Student: The target is RAM2 from Saccharomyces cerevisiae, the alpha subunit shared by protein farnesyltransferase and geranylgeranyltransferase type-1.

Its sequence is: MEEYDYSDVKPLPIETDLQDELCRIMYTEDYKRLMGLARALISLNELSPRALQLTAEIIDVAPAFYTIWNYRFNIVRHMMSESEDTVLYLNKELDWLDEVTLNNPKNYQIWSYRQSLLKLHPSPSFKRELPILKLMIDDDSKNYHVWSYRKWCCLFFSDFQHELAYASDLIETDIYNNSAWTHRMFYWVNAKDVISKVELADELQFIMDKIQLVPQNISPWTYLRGFQELFHDRLQWDSKVVDFATTFIGDVLSLPIGSPEDLPEIESSYALEFLAYHWGADPCTRDNAVKAYSLLAIKYDPIRKNLWHHKINNLN

The starting binder is a 124-residue nanobody: QVQLVESGGGMVQPGGSLRLSCAASGFIFSIYAMSWVRRAPGKGPEWVSTISRSGGSTSYADSVKGRFTISRDNAKNTLYLQMNSLKPEDTALYYCARDLTTYYDSSGSEFDYWGQGTQVTVSS

Modelled complex:
């Protein structure tokens, strides 16, 4: 329990013009007191234990208030410089921030503030970050801000040793999790200067195994295309991936383009899209690309037919 | 203000049993692995046992395997150590520690917070 005496502080009121009557009931007296004290202490540039506690109380009721996060950071930076154990001080702040994070899972200011704390920390640890990161991703596996923070940590610490396995685990849990697929690509782009032929072969096999499980899942097809675009000079995959993708469309390319009811069902429209993209890059196979885009427009993805017609036009 | 408070120590004859408890507060208990560490008179710290955050994985030092059982109750924020078939060499101050070791990290245990300890004395 931390009760501080603010009797020497003159709270600065909220100044509003004409809207007071309609908005007045939105403010509790407790909220008005906290904000009045905060405005006063900020104007005094007071960097004290009572000011730190005040920022915590305000964050509890108004966690999106950017100014209070900035003020708290200034207080923490000042007080840690006076502390005999800077590491312990900042670790306590990170533990406090974990509690705030649990109570405010959608608040992005938390993660920006957390970055600032790690940059200030004399001995930051990626291991220390992992428990809260896992908790937040387990709660919402598509939380963009948490994923962005994890990527920042990998770069800040220059440490990617667990990220491929982590992405694999999330894909095993939910093969449709596009954030996990995107993080897997982040690993290959950033973790290594040199990727071995064995690693590339293993990655292709991983992609093909996941496509085989759920052929109509867009995530691994988009990932496969992106992986080829990034590493095409070092890959000898072209015939292998074309043969693989062809297994999901049967013999539809050997059929005349007629009405939609005359065309068979296929296992994956994304396989057809992948092949069209692949064949469109080579003048020798452009007729196959035109036919594949035409089939997408007519039957296999007619919702995006204008996109497919645009793709065909660009080939000429 | 991370706090780890051990209890349940005492004096016991060889072959006896004790159950240690560790009450945790000031952090999200359920997202951390936890460990017991002991310090015998005149010796340095010795790792005893570790439990994963869910309780699904446990590990033990060779000297205590088969005699000690680590467990946790995440609803009560409490870590336990059941000690059976106690020997005089088990006499030590037993500490509860927050463990940063992850499933993917084989480099050994790393502890960032410790309790005050509870004394276990095994003598005739």
């Amino acid at each position: 329990m931390e009760e501080y005496d603010y009797s020497d502080v003159k709270p600065l009121p909220i100044e509003t013009d004409l809207q007071d009557e309609l908005c007045r009931i939105m403010y509790t007296e407790d909220y008005k007191r906290l904000m009045g004290l905060a405005r006063a202490l900020i104007s005094l540039n007071e960097l004290s234990p009572r000011a730190l506690q005040l920022t915590a109380e305000i964050i509890d009721v108004a966690p999106a208030f950017y100014t209070i996060w900035n003020y708290r950071f200034n207080i923490v930076r000042h007080m840690m410089s006076e502390s005999e154990d800077t590491v312990l001080y900042l670790n306590k702040e990170l533990d406090w921030l974990d509690e705030v994070t649990l109570n405010n899972p959608k608040n992005y200011q938390i993660w920006s503030y957390r970055q600032s704390l790690l940059k200030l920390h004399p001995s930051p640890s990626f291991k220390r970050e992992l428990p809260i990161l896992k908790l937040m991703i387990d709660d919402d596996s598509k939380n963009y801000h948490v994923w962005s923070y994890r990527k920042w940590c990998c770069l800040f610490f220059s440490d990617f040793q667990h990220e491929l396995a982590y992405a694999s685990d999330l894909i095993e849990t939910d093969i449709y999790n596009n954030s996990a697929w995107t993080h897997r690509m982040f690993y290959w782009v950033n973790a290594k200067d040199v990727i071995s032929k064995v690693e590339l072969a293993d990655e292709l096999q991983f992609i093909m195994d996941k496509i085989q499980l759920v052929p109509q899942n867009i995530s691994p097809w988009t990932y496969l295309r992106g992986f080829q675009e990034l590493f095409h000079d070092r890959l000898q995959w072209d015939s292998k991936v074309v043969d693989f993708a062809t297994t999901f469309i049967g013999d539809v390319l050997s059929l005349p383009i007629g009405s939609p009811e005359d065309l068979p069902e296929i296992e994956s429209s994304y396989a057809l899209e992948f092949l069209a993209y692949h064949w469109g890059a080579d003048p020798c196979t452009r007729d196959n690309a035109v036919k594949a885009y035409s089939l997408l427009a007519i039957k296999y993805d007619p919702i995006r037919k204008n996109l497919w017609h645009h793709k065909i036009n660009n080939l000429n | 203000q991370v706090q780890l408070v051990e209890s349940g120590g005492g004096m016991v004859q060889p072959g006896g049993s004790l159950r240690l408890s560790c009450a945790a507060s000031g952090f999200i208990f359920s997202i951390y692995a936890m460990s017991w560490v002991r310090r015998a008179p005149g010796k340095g710290p010795e790792w005893v046992s570790t439990i994963s955050r869910s309780g699904g994985s446990t590990s033990y030092a060779d000297s205590v395997k088969g005699r000690f059982t680590i467990s946790r109750d995440n609803a009560k924020n409490t870590l336990y150590l059941q000690m059976n078939s106690l020997k005089p060499e088990d006499t030590a101050l037993y500490y509860c520690a927050r463990d940063l070791t992850t499933y993917y990290d084989s480099s050994g245990s790393e502890f960032d917070y410790w309790g005050q300890g509870t004394q276990v004395t095994v003598s005739s």

What is the site like?

Tutor: It is a helical surface mixing acidic, basic and nonpolar side chains. The starting nanobody has no reliable placement on it. All structures and binding effects here are computed, not measured. Numbering runs sequentially along each chain rather than by an antibody scheme.

Student: Tell me whether the first candidate, R53W, gains or loses affinity.

Tutor: It gains predicted affinity and becomes the running best. The nanobody now settles into place, with Trp53 in its CDR2 loop against the target's Lys134. Removing a positive charge near that lysine may be what helps.

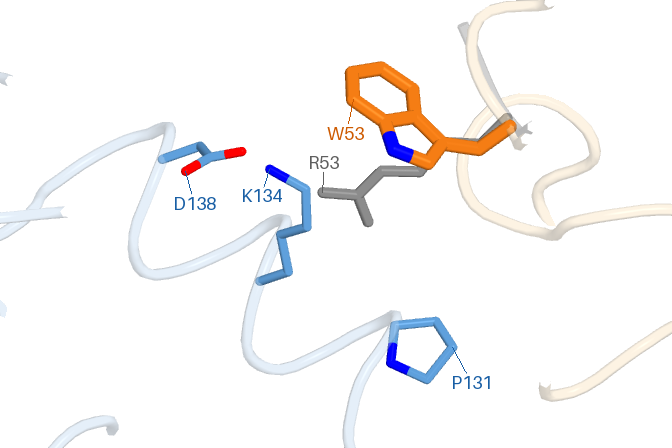
R53W beside target Pro131, Lys134 and Asp138, with the old side chain gray, the new one orange and target residues blue. The close-ups each come from a single predicted structure, whose polar contacts are dashed; some don't hold up in repeat predictions, and the text doesn't count them.

Student: Is the version with W53G and F111Y a better binder than the running best?

Tutor: Yes, it is predicted to be, and both edits are kept. Gly53 gives up the contact with target Lys134, binder Tyr113 leaves target Leu88, and neither ring at CDR3 position 111 holds a contact. That leaves the gain unexplained, though the tryptophan is evidently dispensable.

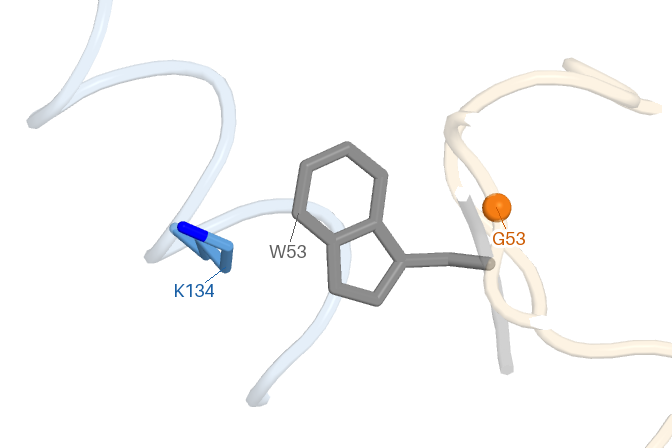
W53G beside target Lys134.

Student: Which direction does affinity move with S107E and Y111F?

Tutor: Predicted affinity stays about level, so neither is kept. Neither CDR3 position engages the target steadily, before or after. Binder Val2 newly meets target Asp95, with no net benefit.

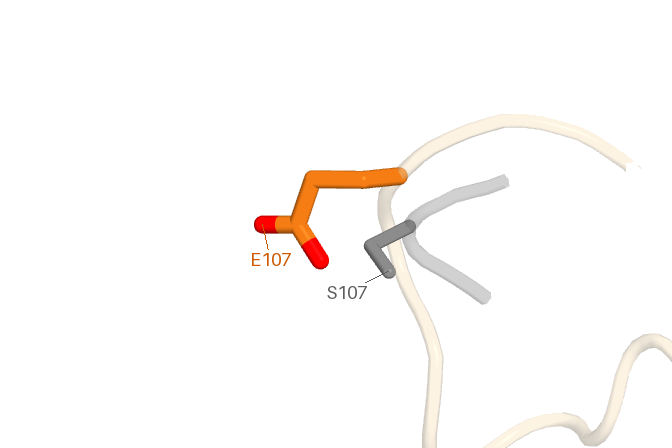
S107E, with no target residue near enough to draw.

Student: Say whether T101E with Y111F raises binding.

Tutor: It doesn't; predicted binding falls, and the pair is dropped. Neither CDR3 position had a lasting contact, yet the nanobody can no longer be placed reliably. The added charge may disturb the loop, but the edits aren't separated.

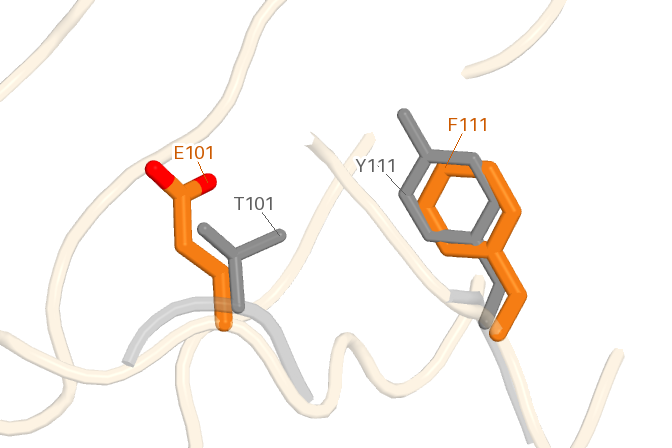
T101E and Y111F, with no target residue near enough to draw.

Student: In what direction, if any, would Y104F with Y111F move binding?

Tutor: Slightly downward in the prediction, so the running best stands. Tyr104 in CDR3 rests on the target's His162 and Ala165 and hydrogen-bonds to its Asp169. Phenylalanine lies against target His162 and Tyr166 without that bond. The missing hydroxyl is a plausible cause, although Y111F may contribute.

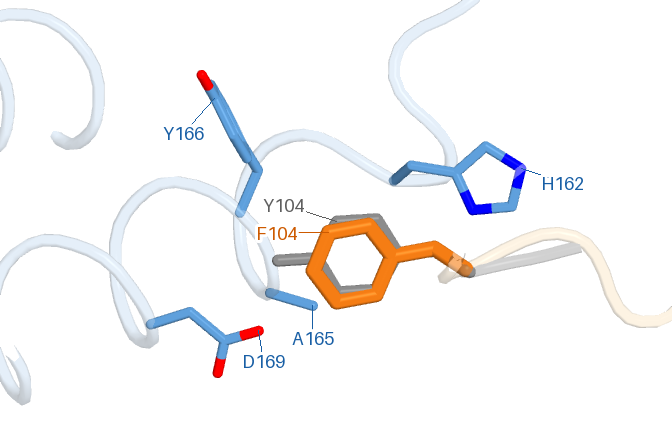
Y104F beside target His162, Ala165, Tyr166 and Asp169.

Student: Does the candidate with I28L and Y32W gain or lose affinity?

Tutor: It gains predicted affinity, and both CDR1 edits carry forward. Leu28 touches the same target residues as isoleucine: Asp98, Glu99 and Leu102. Trp32 gives up tyrosine's hydrogen bond to target Asp98, but keeps the target's Pro131 and adds its Arg128. Binder Phe27 also settles against target Asp95. A broad indole suits proline rings and arginine side chains, though this candidate alone can't assign the credit.

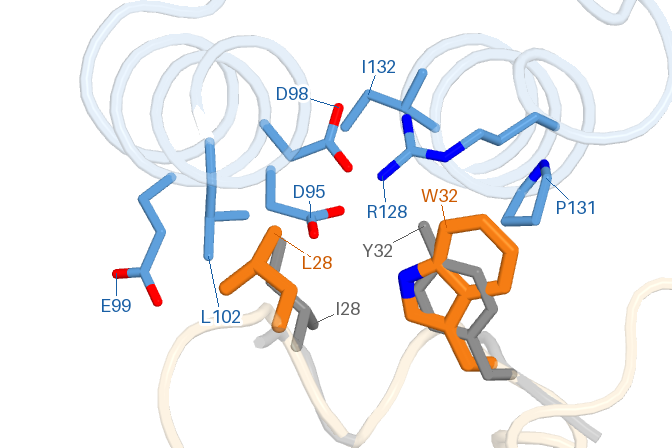
I28L and Y32W among target Asp98, Glu99, Leu102, Arg128 and Pro131.

Student: Is the Y104W version a better binder than the running best?

Tutor: No, they're predicted to be on par, so tyrosine stays. In this running best, Tyr104 lies against target His162 and Tyr166, without its earlier hydrogen bond; tryptophan covers target Leu130 and His162 instead. Binder Ser107 gains a hydrogen bond to target Lys127, while binder Leu28 leaves target Asp98 and Glu99. The changes may offset each other.

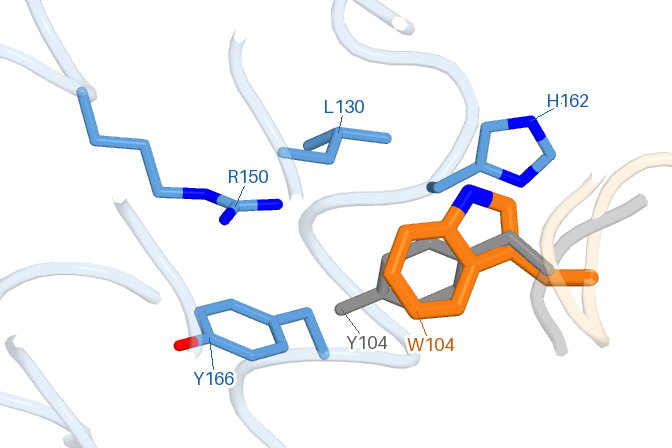
Y104W beside target Leu130, Arg150, His162 and Tyr166.

Student: Which way does affinity move with S54E?

Tutor: Essentially nowhere in the prediction, and the edit isn't kept. Serine at this CDR2 position had no steady partner, whereas glutamate forms a salt bridge with target Lys134. Binder Leu28 again leaves target Asp98 and Glu99. Surface salt bridges often yield little, because both charges are already well served by water.

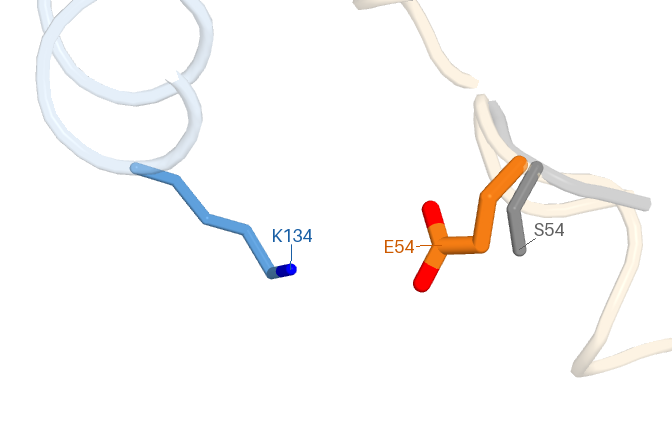
S54E beside target Lys134.

Student: Say whether S106A raises binding.

Tutor: It doesn't; computed binding is flat, and serine stays. Neither side chain at this CDR3 position holds on to the target, and a new contact between binder Gln1 and target Lys92 makes no evident difference.

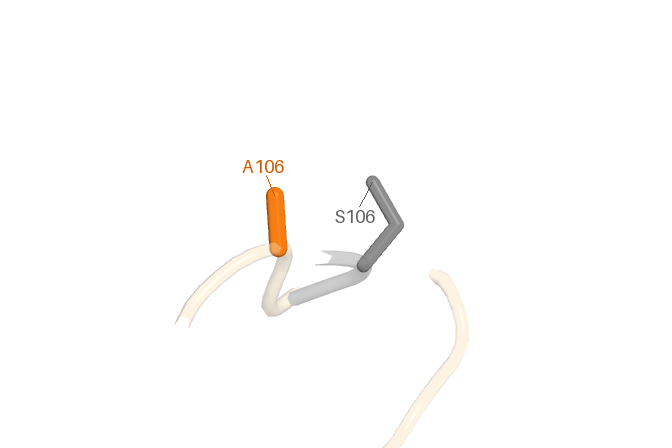
S106A, with no target residue near enough to draw.

Student: In what direction, if any, would L28F, W32Y and Y111F together move binding?

Tutor: Far downward, by prediction, so all are discarded. Leu28 and Trp32 had seated CDR1 against target residues including Leu102, Arg128 and Pro131; now no dependable arrangement emerges. Changing both may spoil that fit, but no single edit can be blamed.

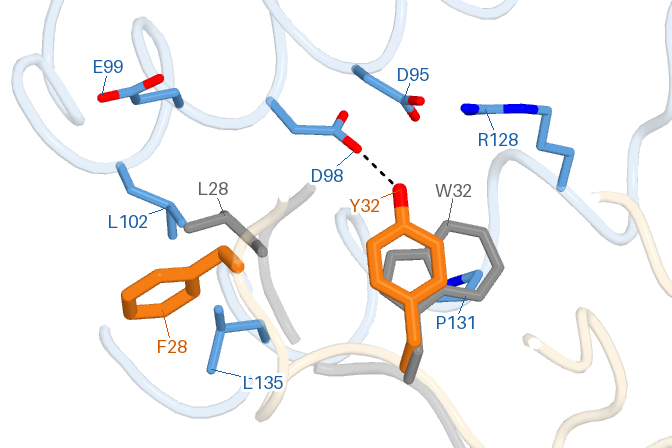
W32Y and L28F among target Asp98, Glu99, Leu102, Arg128 and Pro131.

Student: Tell me whether S52R gains or loses affinity.

Tutor: It gains predicted affinity and joins the running best. Neither serine nor arginine at this CDR2 position touches the target consistently, so the contacts don't explain why.

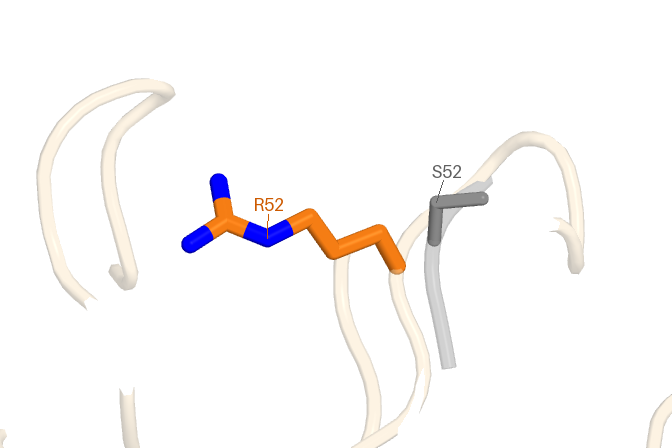
S52R, with no target residue near enough to draw.

Student: Is the candidate with S30K and Y111F a better binder than that?

Tutor: No, it's predicted to be poorer and is set aside. Lys30 in CDR1 reaches target Leu102, which serine didn't. However, binder Leu28 loses target Glu99, binder Tyr113 loses target Leu88 and Asp95, and binder Arg52 comes close to target Lys134. Lost packing and repulsion between like charges could outweigh the new contact.

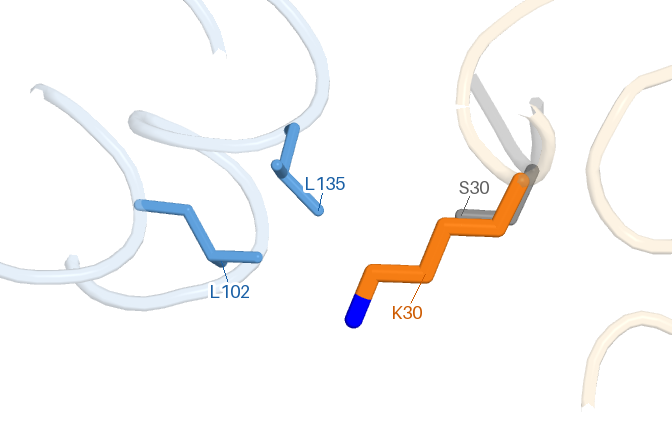
S30K beside target Leu102 and Leu135.

Student: Which direction does affinity move with W32Y alone?

Tutor: Sharply downward in the prediction, so Trp32 stays. Tyrosine keeps the target's Pro131 and regains the hydrogen bond to its Asp98, but loses its Arg128. Binder Phe27 and Tyr113 lose their packing too. New hydrogen bonds from the binder's Gln1, Tyr103 and Tyr104 backbone don't make up for it. With the edit isolated, the likely lesson is that the larger ring supports the surrounding packing.

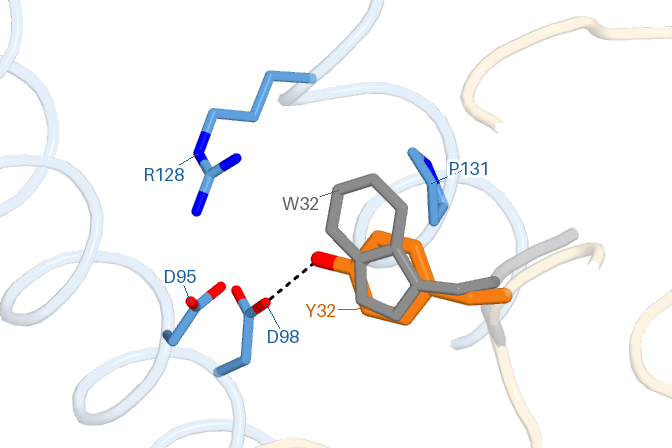
W32Y beside target Asp95, Asp98, Arg128 and Pro131.

Student: Say whether S54E raises binding in the present running best.

Tutor: It does, slightly, in the prediction, and is kept. Glutamate only grazes target Leu135, where serine had no steady contact. Its earlier salt bridge brought no gain, so direct contact is a poor explanation. It may help balance the charge of binder Arg52, which was absent then.

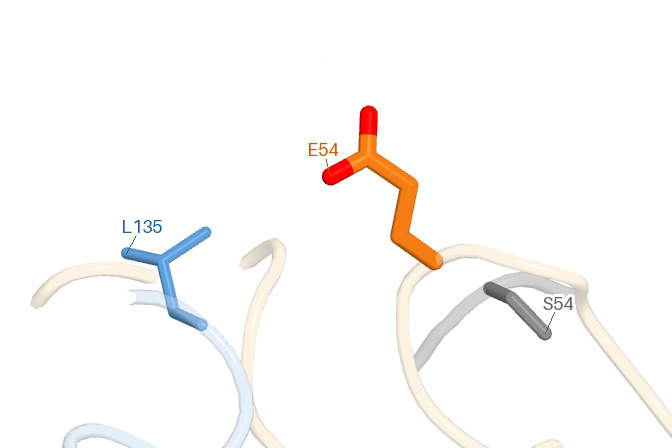
S54E beside target Leu135.

Student: In what direction, if any, would S30K, S35A and S59Y move binding?

Tutor: Predicted binding stays put, and none is kept. Lys30 again reaches target Leu102, while binder positions 35 in CDR1 and 59 in CDR2 remain without partners. Binder Ile31 picks up target Asp98 and binder Glu54 meets target Lys134, so extra contacts needn't mean improvement.

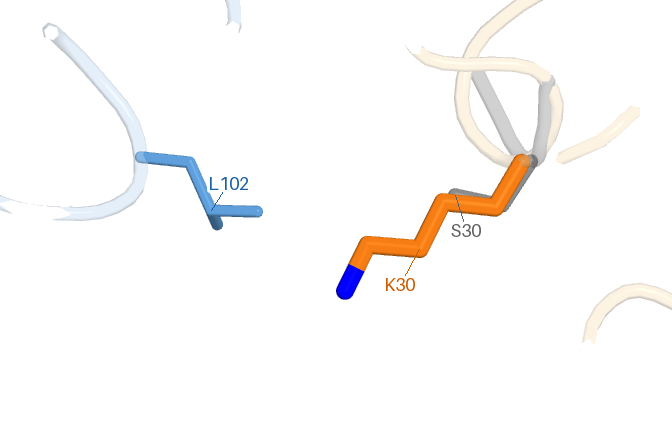
S30K beside target Leu102.

Student: Does S30K with G56S gain or lose affinity?

Tutor: Neither; expected affinity is about unchanged, so the running best stands. Lys30 just brushes target Leu102, and CDR2 position 56 stays unengaged. Binder Ile31 gains target Asp98 and binder Tyr103 hydrogen-bonds to target Asp169, but binder Thr102 leaves target Leu130 and binder Arg52 nears the target's positive Lys134. These shifts may cancel.

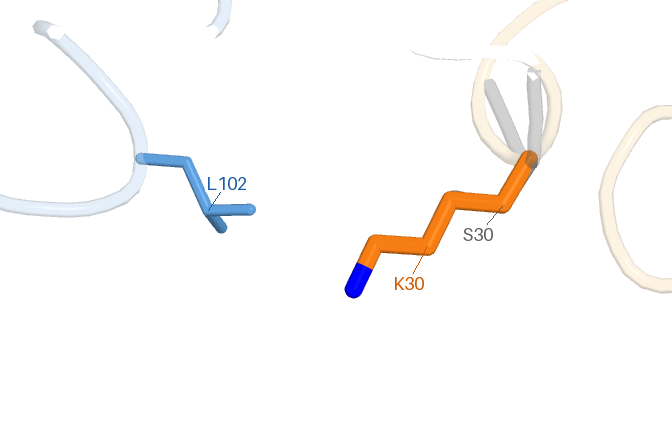
S30K beside target Leu102.

Student: Is the version with S35A, S106A and S107L a better binder?

Tutor: No, it's modelled as on par and isn't adopted. None of these positions contacts the target steadily in either form, although binder Glu54 comes to rest on target Lys134.

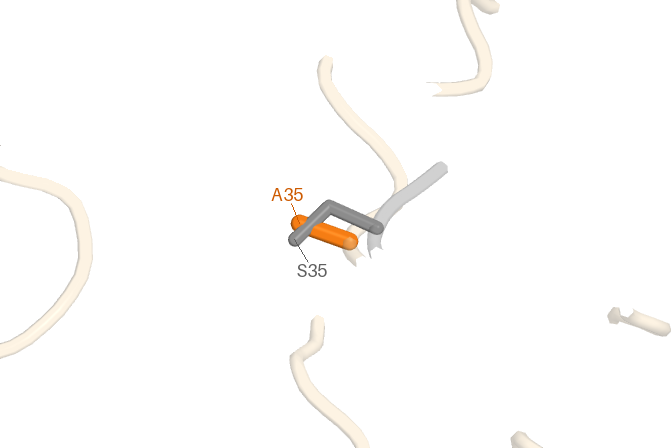
S35A, with no target residue near enough to draw.

Student: Which way does affinity move with just S106A and S107L?

Tutor: Steeply downward in the prediction, so both serines stay. They had no steady contacts, yet the nanobody's placement becomes uncertain. The same pair was tolerated alongside S35A, a difference the contacts don't account for.

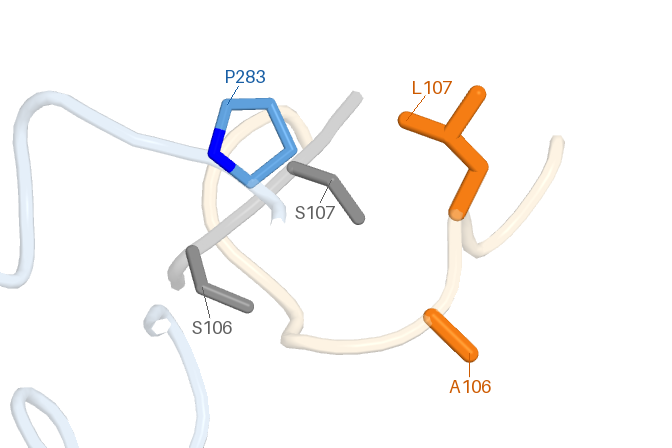
S107L and S106A near target Pro283, with the old binder laid onto the new pose.

Student: Say whether R98Y with Y104L raises binding.

Tutor: It doesn't; predicted binding drops greatly, and both are rejected. Binder Arg98 formed a salt bridge with target Asp95, despite lying near the target's Arg128. Binder Tyr104 rested on target His162, Ala165 and Tyr166 and hydrogen-bonded to target Asp169. Without them there is no convincing placement, perhaps because CDR3 loses both a charge pair and an aromatic contact, though their shares are unknown.

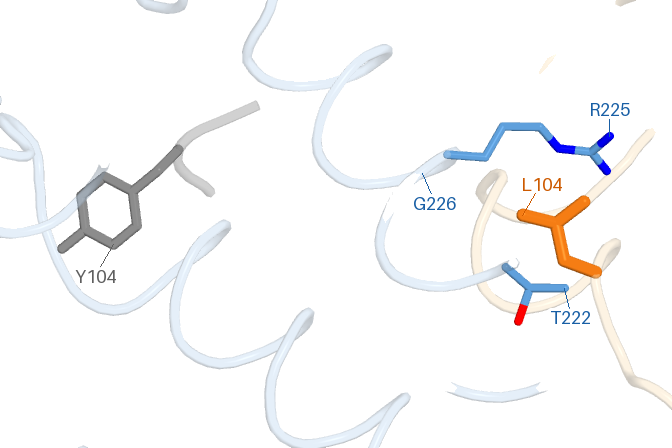
Y104L near target Thr222, Arg225 and Gly226, with the old binder laid onto the new pose.

Student: Which design is best overall?

Tutor: The one carrying I28L, Y32W, S52R, R53G, S54E and F111Y. It is predicted to bind far better than the start, with moderate confidence in its interface.

Its sequence is: QVQLVESGGGMVQPGGSLRLSCAASGFLFSIWAMSWVRRAPGKGPEWVSTIRGEGGSTSYADSVKGRFTISRDNAKNTLYLQMNSLKPEDTALYYCARDLTTYYDSSGSEYDYWGQGTQVTVSS

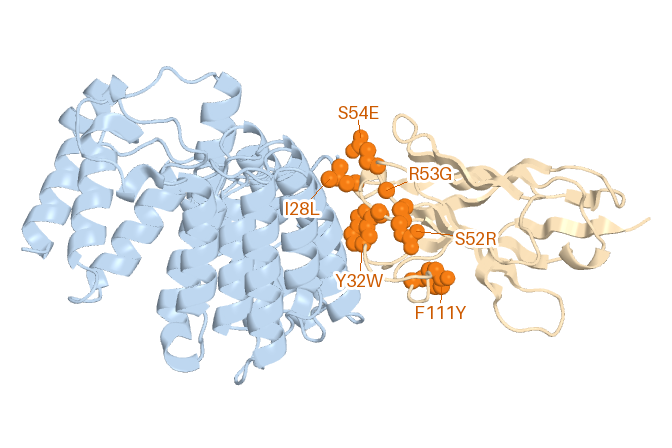
The whole final complex, with the target pale blue, the binder pale orange and side chains that differ from the start as orange spheres.

Student: What does this target want from a binder?

Tutor: The predictions favor nonpolar packing from CDR1, most clearly tryptophan at position 32 against target Arg128 and Pro131. Around it, Phe27 lies on target Asp95, Leu28 on target Leu102, and Ile31 on target Pro131, Ile132 and Leu135.

From CDR3 they favor complementary charges, though these aren't varied singly: Arg98 for target Asp95, Asp105 for target Lys127, and Asp112 for target Arg128. Binder Thr102 rests on target Leu130, and binder Tyr113 hydrogen-bonds to target Asp95. Position 104 suits an aromatic ring against target His162, with tyrosine and tryptophan about equal. In CDR2 they favor Arg52, Gly53 and Glu54, for reasons the contacts leave open.

They disfavor shrinking the binder's Trp32 to tyrosine or replacing its Arg98 and Tyr104 together. They also argue against treating CDR3 residues as free to change merely because they don't touch the target.